Q: A phenylalanine on a loop of the target, an integrase from Bacillales, lies against both helices of an 84-residue minibinder.

The target sequence is: MEIIPVTFSHSINEFRNHLIEQNRSMNTIKSYVQDLLFLENWLFSRYSDPIMVEAITKTDIKDFESEIKINSFLSPATINRRLVSIKKWSDYLFESKYSPVNLGREISVMKVQKQNTIRWLTRQEVGRLLHAVQLTKHKNFQKGLLHETLIILLVNLGLRIEEACSLTKNSISFRNNLVNVLGKGSKHRVVPLTEKTKAHILLWLENREKDSDYILVSSKSSQLSTRAAQHILKKYSTQIGIEITPHSLRHTYCKQLADSGVGLQSIADLAGHSSMDTTRIYVTPSIKELQNALKKTEF

The starting binder is: SELERRMKALQDEMEDLMFRLLMLPLQLEIVEKERDELKENGEDASEQEAEMVEIRAKMEVLEEQMAEVEAQMEAVLQAMWRQQ

Co-folded model of the target and the binder:
Amino acid sequence: MEIIPVTFSHSINEFRNHLIEQNRSMNTIKSYVQDLLFLENWLFSRYSDPIMVEAITKTDIKDFESEIKINSFLSPATINRRLVSIKKWSDYLFESKYSPVNLGREISVMKVQKQNTIRWLTRQEVGRLLHAVQLTKHKNFQKGLLHETLIILLVNLGLRIEEACSLTKNSISFRNNLVNVLGKGSKHRVVPLTEKTKAHILLWLENREKDSDYILVSSKSSQLSTRAAQHILKKYSTQIGIEITPHSLRHTYCKQLADSGVGLQSIADLAGHSSMDTTRIYVTPSIKELQNALKKTEF
Amino acid sequence: SELERRMKALQDEMEDLMFRLLMLPLQLEIVEKERDELKENGEDASEQEAEMVEIRAKMEVLEEQMAEVEAQMEAVLQAMWRQQ
């Protein structure tokens, strides 16, 4: 009864004026407005112009939060900045009686490590991740073993998420301890397989509920989708409070090989990247030397 | 769709930039160890020090490029939302 009807666009203008009255810098105000315009653009998938603030629900905001956190297109810092903007706008809307509820009250801002460079996990952080997977295995062995296998493919073989989800039984030479990976641009590469990682894959294959040519399957599908795989990693990232992404796990693989003394061009080749842009010449190790290096660092 | 192809291209570019930026700190560690060994032996390490400066400059350029790609990905994502 005491709600003042306003459009989304008008609410942004009112919030902007509020921030001006608080003597906030023009750059800060511009950032807040841009973050809210980003939300408005998404809301047009559910509402016609003009969007009325009173029609927006907590569920709409929660769905938006889930959408941007699940899509790995945006950095965690960008996601958190935009969520903070929405929380502050939501506080203003509630206090000003433009909304009957505080739309942003349940938004969870992730802990983001302060970093200016690409992230990889420490051995301790991987240990925490694998411990969380063991807890899942205790509750649901099939689900936990799937999750463990996904993580092992990323961190011990350095696969891209798409490569892990597309990996087939024919891609693996269990006899020769090699994995033939079809990568970007339909280019193949050979990745060494250790006995430990092989045993893990075989354990999964022996225990999975659905038979398939693909290594990774779900209860619903003969092939785990990349979106489902990303959801799995996001679940653990939230559960243990550290950033876990397909890239961070693959970067962990590269970092550990570098620490074991593997030349950077060989690491790039194993990761399926173009030649390094460097004038330095690195010694190219044999397949056996690569397997030995992996044995020292693998999880 | 055109938007999906554009997003895929941007994701591929971002992955390449992220990998290159990962490898530069590792290269810097190698050069830094060489510098330290030369200095310990009383030898000239000026080439290594110059290379370290060059690597750090490359890192800054790549960080700028990553920010540009992220902005383009945001624009494509917003356009994809409008088509739904």

How does the binder sit?

A: Besides touching that residue, F73, helix 1 crosses basic and hydrophobic patches of the target, while helix 2 reaches target F38 and W42. All structures and effects on binding here come from computation, with no experiment behind them. Each trial is compared with the reference, the best design so far.

Q: What does L26G/E70N/W81F do to the binder?

A: It is predicted to destabilize the complex severely, leaving no reliable pose. In the reference, L26 on helix 1 meets target K255, A258 and L264. On helix 2, E70 hydrogen-bonds to target S75 and T78, and W81 lies against an aromatic cluster. This trial cannot apportion the blame.

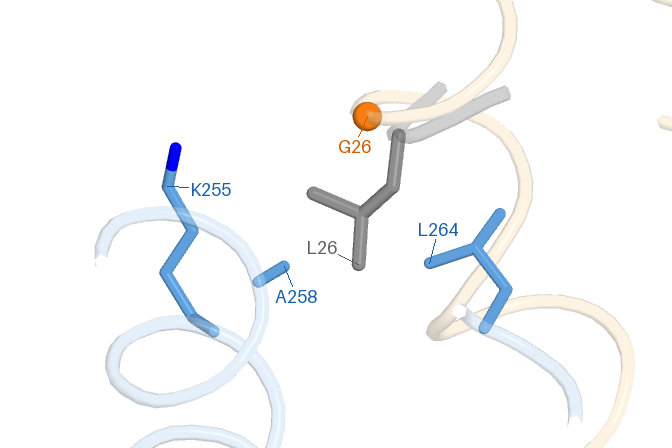
L26G overlaid on the reference pose near K255, A258 and L264, with the old side chain gray, the new orange and target residues blue. Throughout, dashed lines are the polar contacts of just the one model drawn; the text goes by what most predictions agree on, which may be fewer bonds.

Q: And D12R/E15P/E34D, all in helix 1?

A: These are expected to hurt badly, again with no dependable placement. Originally D12 touches target K184, E15 pairs with R160 and R250, and E34 with R280. Lost charge pairing and a helix-breaking proline are both plausible causes.

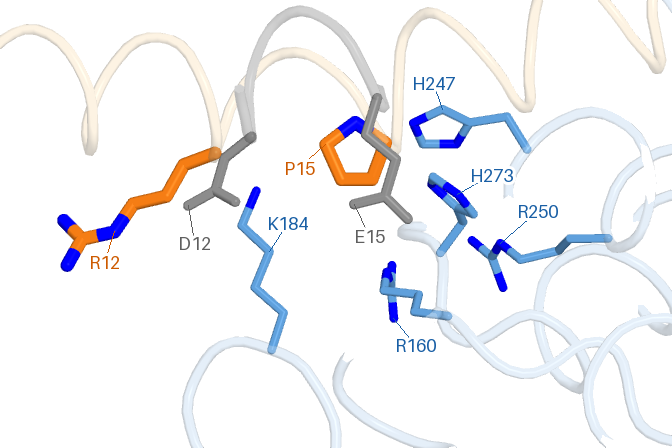
E15P and D12R overlaid on the reference pose near target R160, K184 and R250.

Q: What about E74M in helix 2?

A: It is predicted to be beneficial and enters the reference. The glutamate touches target L74 and forms a salt bridge with R82. Methionine gives up the charge but contacts target F38, L74, T78 and R82, suggesting that nonpolar packing is worth more here.

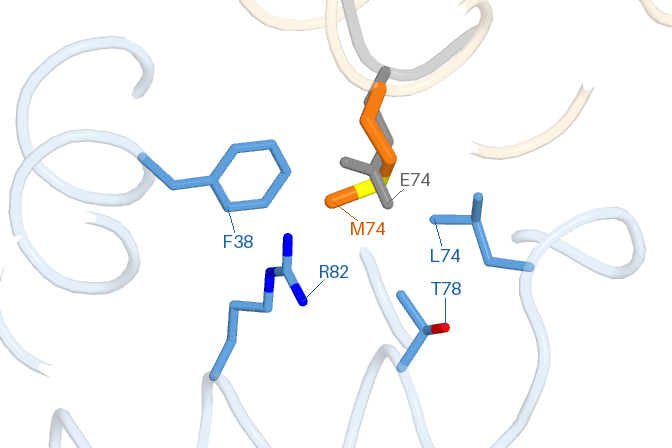
E74M with target F38, L74, T78 and R82.

Q: How does E15D fare?

A: The prediction is strongly deleterious. Glutamate now pairs with target R160, K184 and R250. Aspartate, one carbon shorter, keeps both arginines and hydrogen-bonds to H247 but loses K184, so reach probably matters as well as charge.

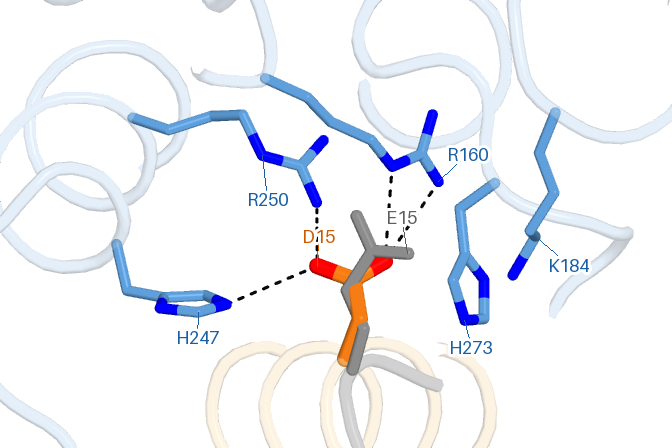
E15D among target R160, K184, H247 and R250.

Q: What happens with L22F in helix 1?

A: It is predicted to stabilize the complex, and is carried forward. Leucine sits against target I118, W120, H251 and C254. Phenylalanine retains these and adds K255, its larger ring presumably filling this partly aromatic pocket better.

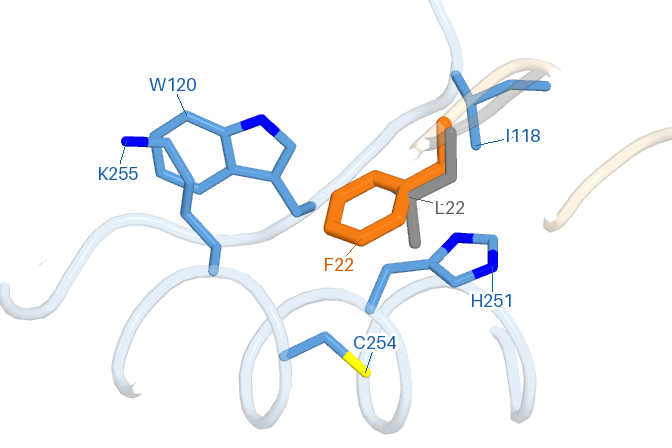
L22F with target I118, W120, H251, C254 and K255.

Q: And E70F?

A: Expect it to hurt considerably. Glutamate hydrogen-bonds to target T78 and to S75, including its backbone. Phenylalanine cannot make those bonds and finds no lasting contact. The binder shifts, and its Q11 and M73 leave target F73.

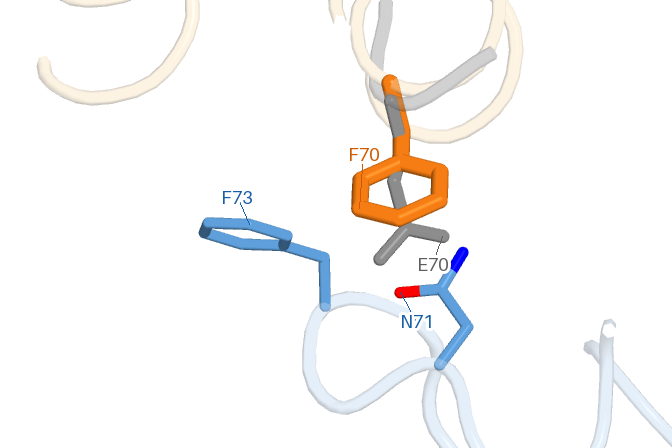
E70F near target N71 and F73, with the old binder overlaid on the new pose.

Q: What of Q78L in helix 2?

A: It is predicted to be neutral, so the reference stands. Glutamine touches target F38, and leucine touches F38 and N41, an addition that apparently counts for little.

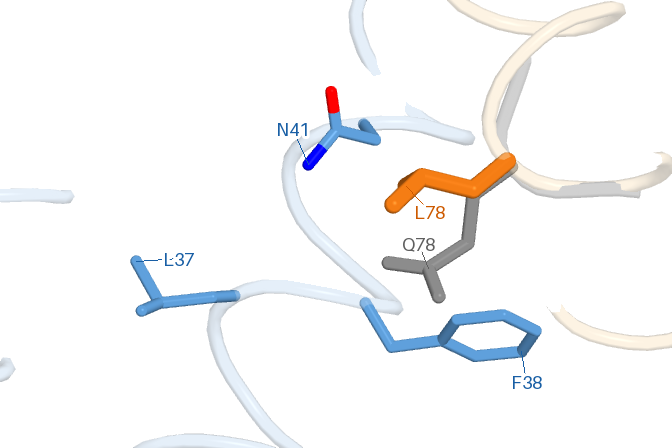
Q78L beside target L37, F38 and N41.

Q: What does F22A do?

A: A large destabilization is predicted. Alanine keeps target I118 and H251 but loses W120, C254 and K255. The order of phenylalanine over leucine over alanine suggests that this pocket rewards hydrophobic bulk.

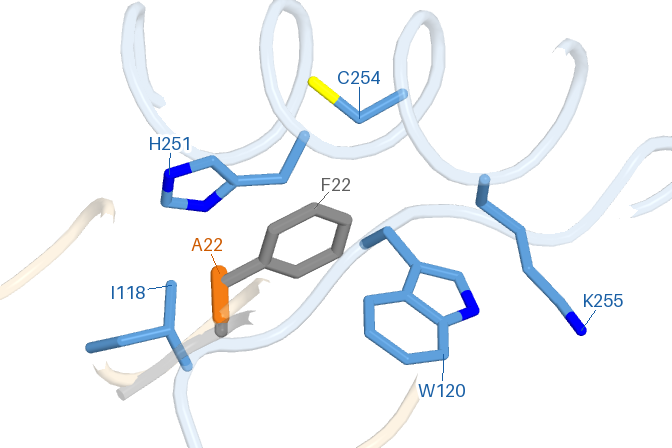
F22A with target I118, W120, H251, C254 and K255.

Q: And E15R?

A: It is expected to hurt greatly, and the binder has no credible pose. A positive side chain replaces the carboxylate that pairs with target R160, K184 and R250, so repulsion is the likely cause.

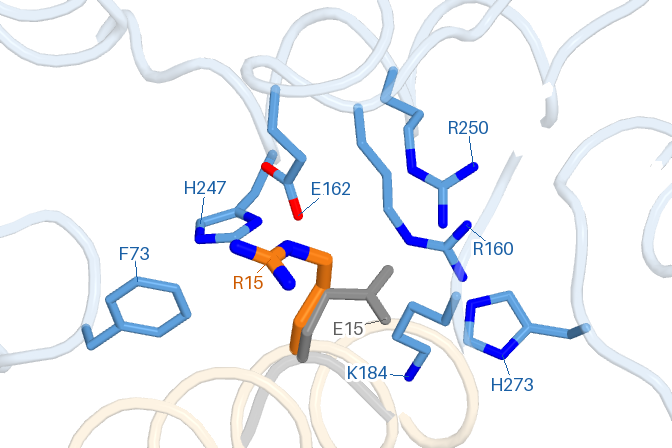
E15R overlaid on the reference pose near target R160, K184 and R250.

Q: How about M18H in helix 1?

A: This is predicted to be highly deleterious. Methionine rests on target I118 and H247, whereas histidine only grazes T117. A rigid, polar ring seems a poor substitute for a flexible, nonpolar chain.

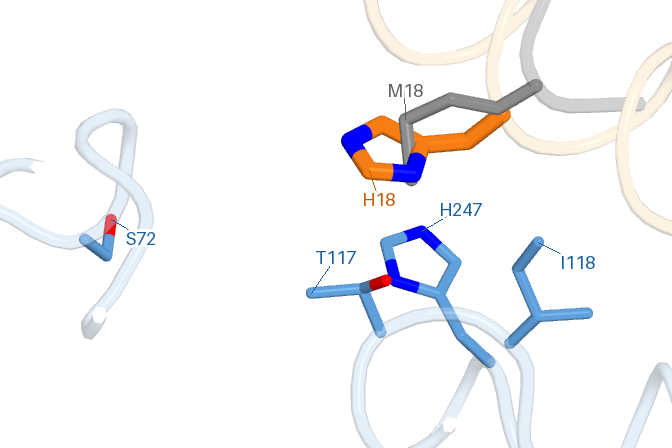
M18H near target T117, I118 and H247.

Q: And M18Q?

A: It too is predicted to destabilize the complex sharply. Glutamine keeps target I118 but loses H247. Since it is close to methionine in size, the position probably needs nonpolar character as well as length.

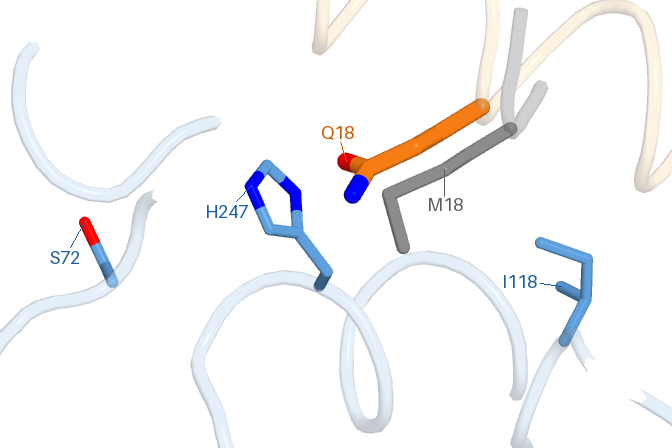
M18Q near target S72, I118 and H247.

Q: What does M66I do in helix 2?

A: It is expected to hurt. Methionine merely brushes target I118, and isoleucine has no stable contact. So small a change explains little, though a beta-branched residue may suit the helix less well.

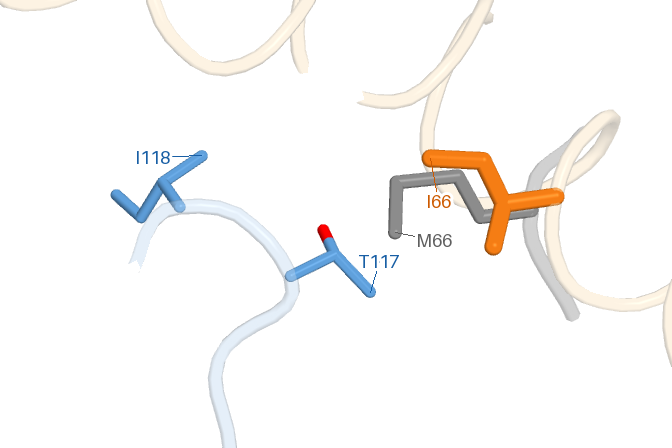
M66I near target T117 and I118.

Q: What about Q11M/F19K/L77F?

A: The combination is predicted to be very deleterious, with no trustworthy pose. In helix 1 of the reference, Q11 touches target F73 and F19 nestles against C254, A268, A271 and H273, while L77 in helix 2 skims F38 and N71. Lysine in F19's largely nonpolar niche is a suspect, but its effect is not isolated.

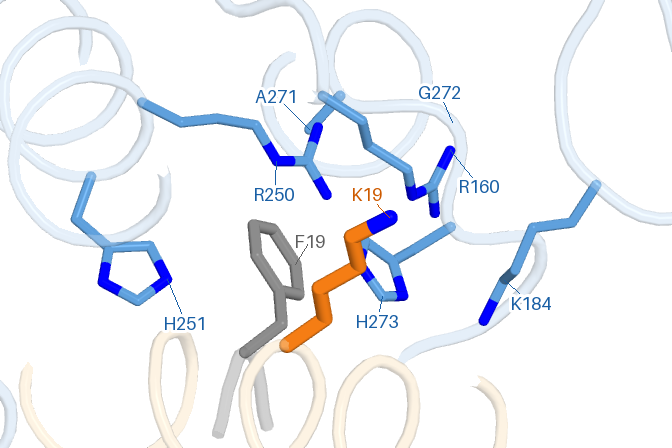
F19K overlaid on the reference pose near target H251, A271 and H273.

Q: And L24N/M74Y/Q78R?

A: Together they are predicted to destabilize the complex markedly. Position 24 in helix 1 stays clear of the target. Tyrosine at 74 keeps target F38 but loses L74, T78 and R82, while arginine at 78 leaves F38 and just reaches Q34 and N41. The thinner packing may be responsible, though no single substitution can be blamed.

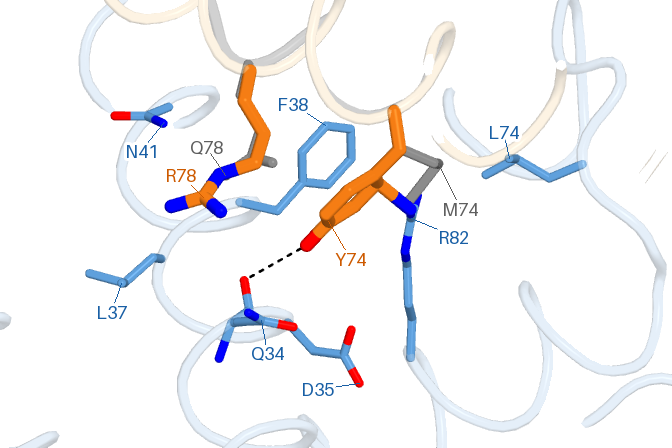
M74Y and Q78R near target F38, N41, L74 and R82.

Q: What does W81F do alone?

A: No appreciable change is predicted, and the reference keeps tryptophan. Phenylalanine holds on to target F38, N41 and W42, losing F64. A smaller ring seems sufficient, which points toward L26G or E70N in the first trial, although the background differs.

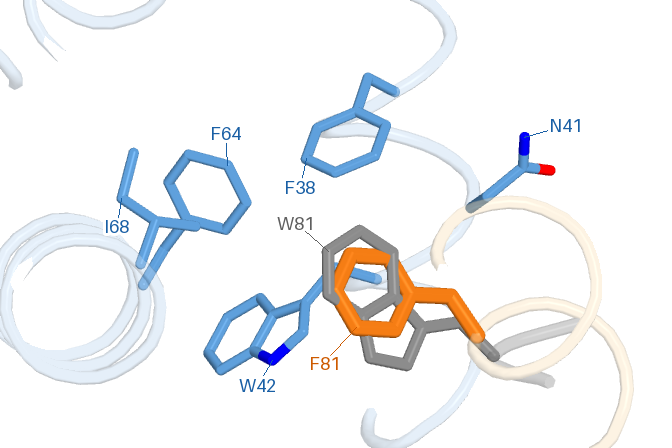
W81F with target F38, N41, W42 and F64.

Q: What happens with P25I/A67P/Q78G?

A: The set is expected to help, and all three join the reference. In helix 1, P25 has no persistent contact, whereas isoleucine lies on target I118 and W120. Position 67 in helix 2 stays off the target, and glycine at 78 only lightly meets F38 and N41. The added packing and removal of a helical proline could explain the gain, but the credit cannot be divided.

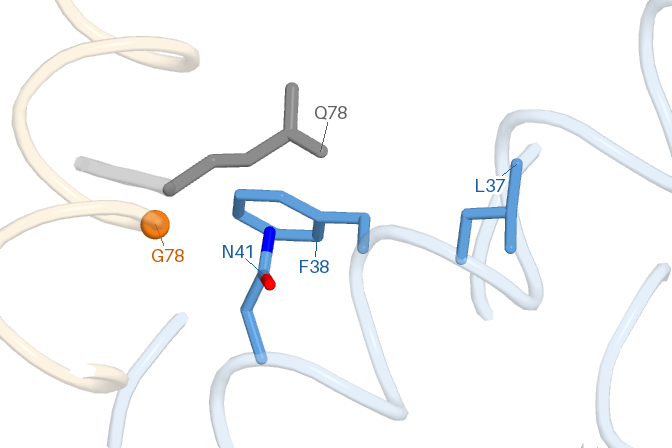
Q78G beside target L37, F38 and N41.

Q: And E70W?

A: It is predicted to be deleterious, so the reference stands. Glutamate's hydrogen bonds to target T78 and the S75 backbone vanish, and tryptophan settles on nothing. The pose moves, taking binder Q11, M14 and M73 off target F73. As with phenylalanine, a ring apparently cannot replace this polar anchor.

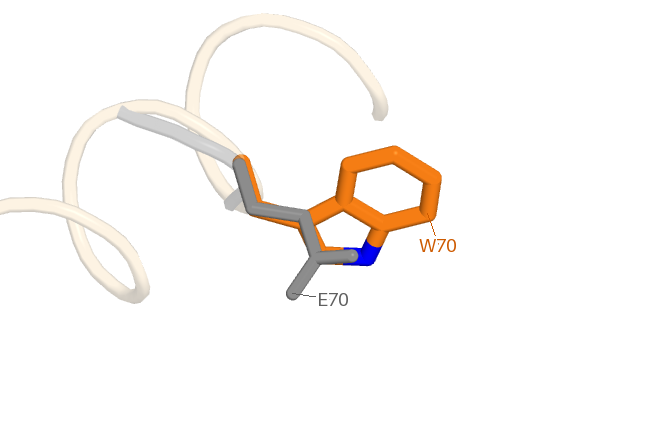
E70W, with the old binder overlaid on the new pose.

Q: Which design comes out best?

A: The one carrying L22F/P25I/A67P/E74M/Q78G, which has a confidently modelled interface and is predicted to be far more favorable than the start.

Its sequence is: SELERRMKALQDEMEDLMFRLFMLILQLEIVEKERDELKENGEDASEQEAEMVEIRAKMEVLEEQMPEVEAQMMAVLGAMWRQQ

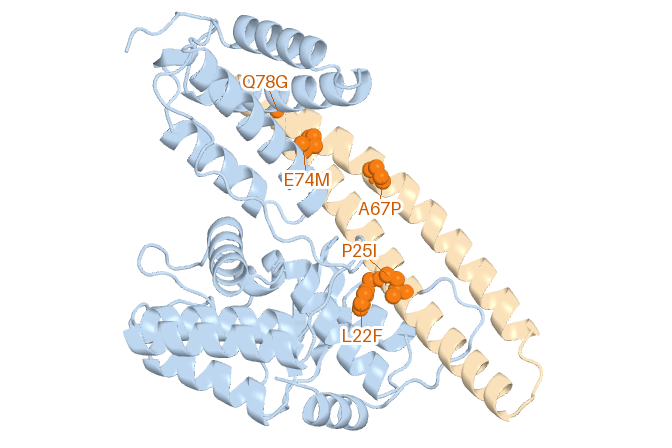
The final complex, with the target pale blue, the binder pale orange and side chains that differ from the start as orange spheres.

Q: What does this target want from a binder?

A: On helix 1, the predictions favor glutamate at 15, long enough to pair with target R160, K184 and R250. They favor methionine at 18 against target I118 and H247, and phenylalanine at 22 beside W120 and H251. Binder F19, I25 and L26 extend this nonpolar face, though none is tested alone.

On helix 2, they favor glutamate at 70 for hydrogen bonds to target S75 and T78, and methionine at 74 against target F38 and L74. Either tryptophan or phenylalanine serves at 81, and 78 accepts leucine as readily as glutamine.

They argue against a shorter or positive side chain at 15, polar residues at 18, a small residue at 22, isoleucine at 66 and aromatic rings at 70.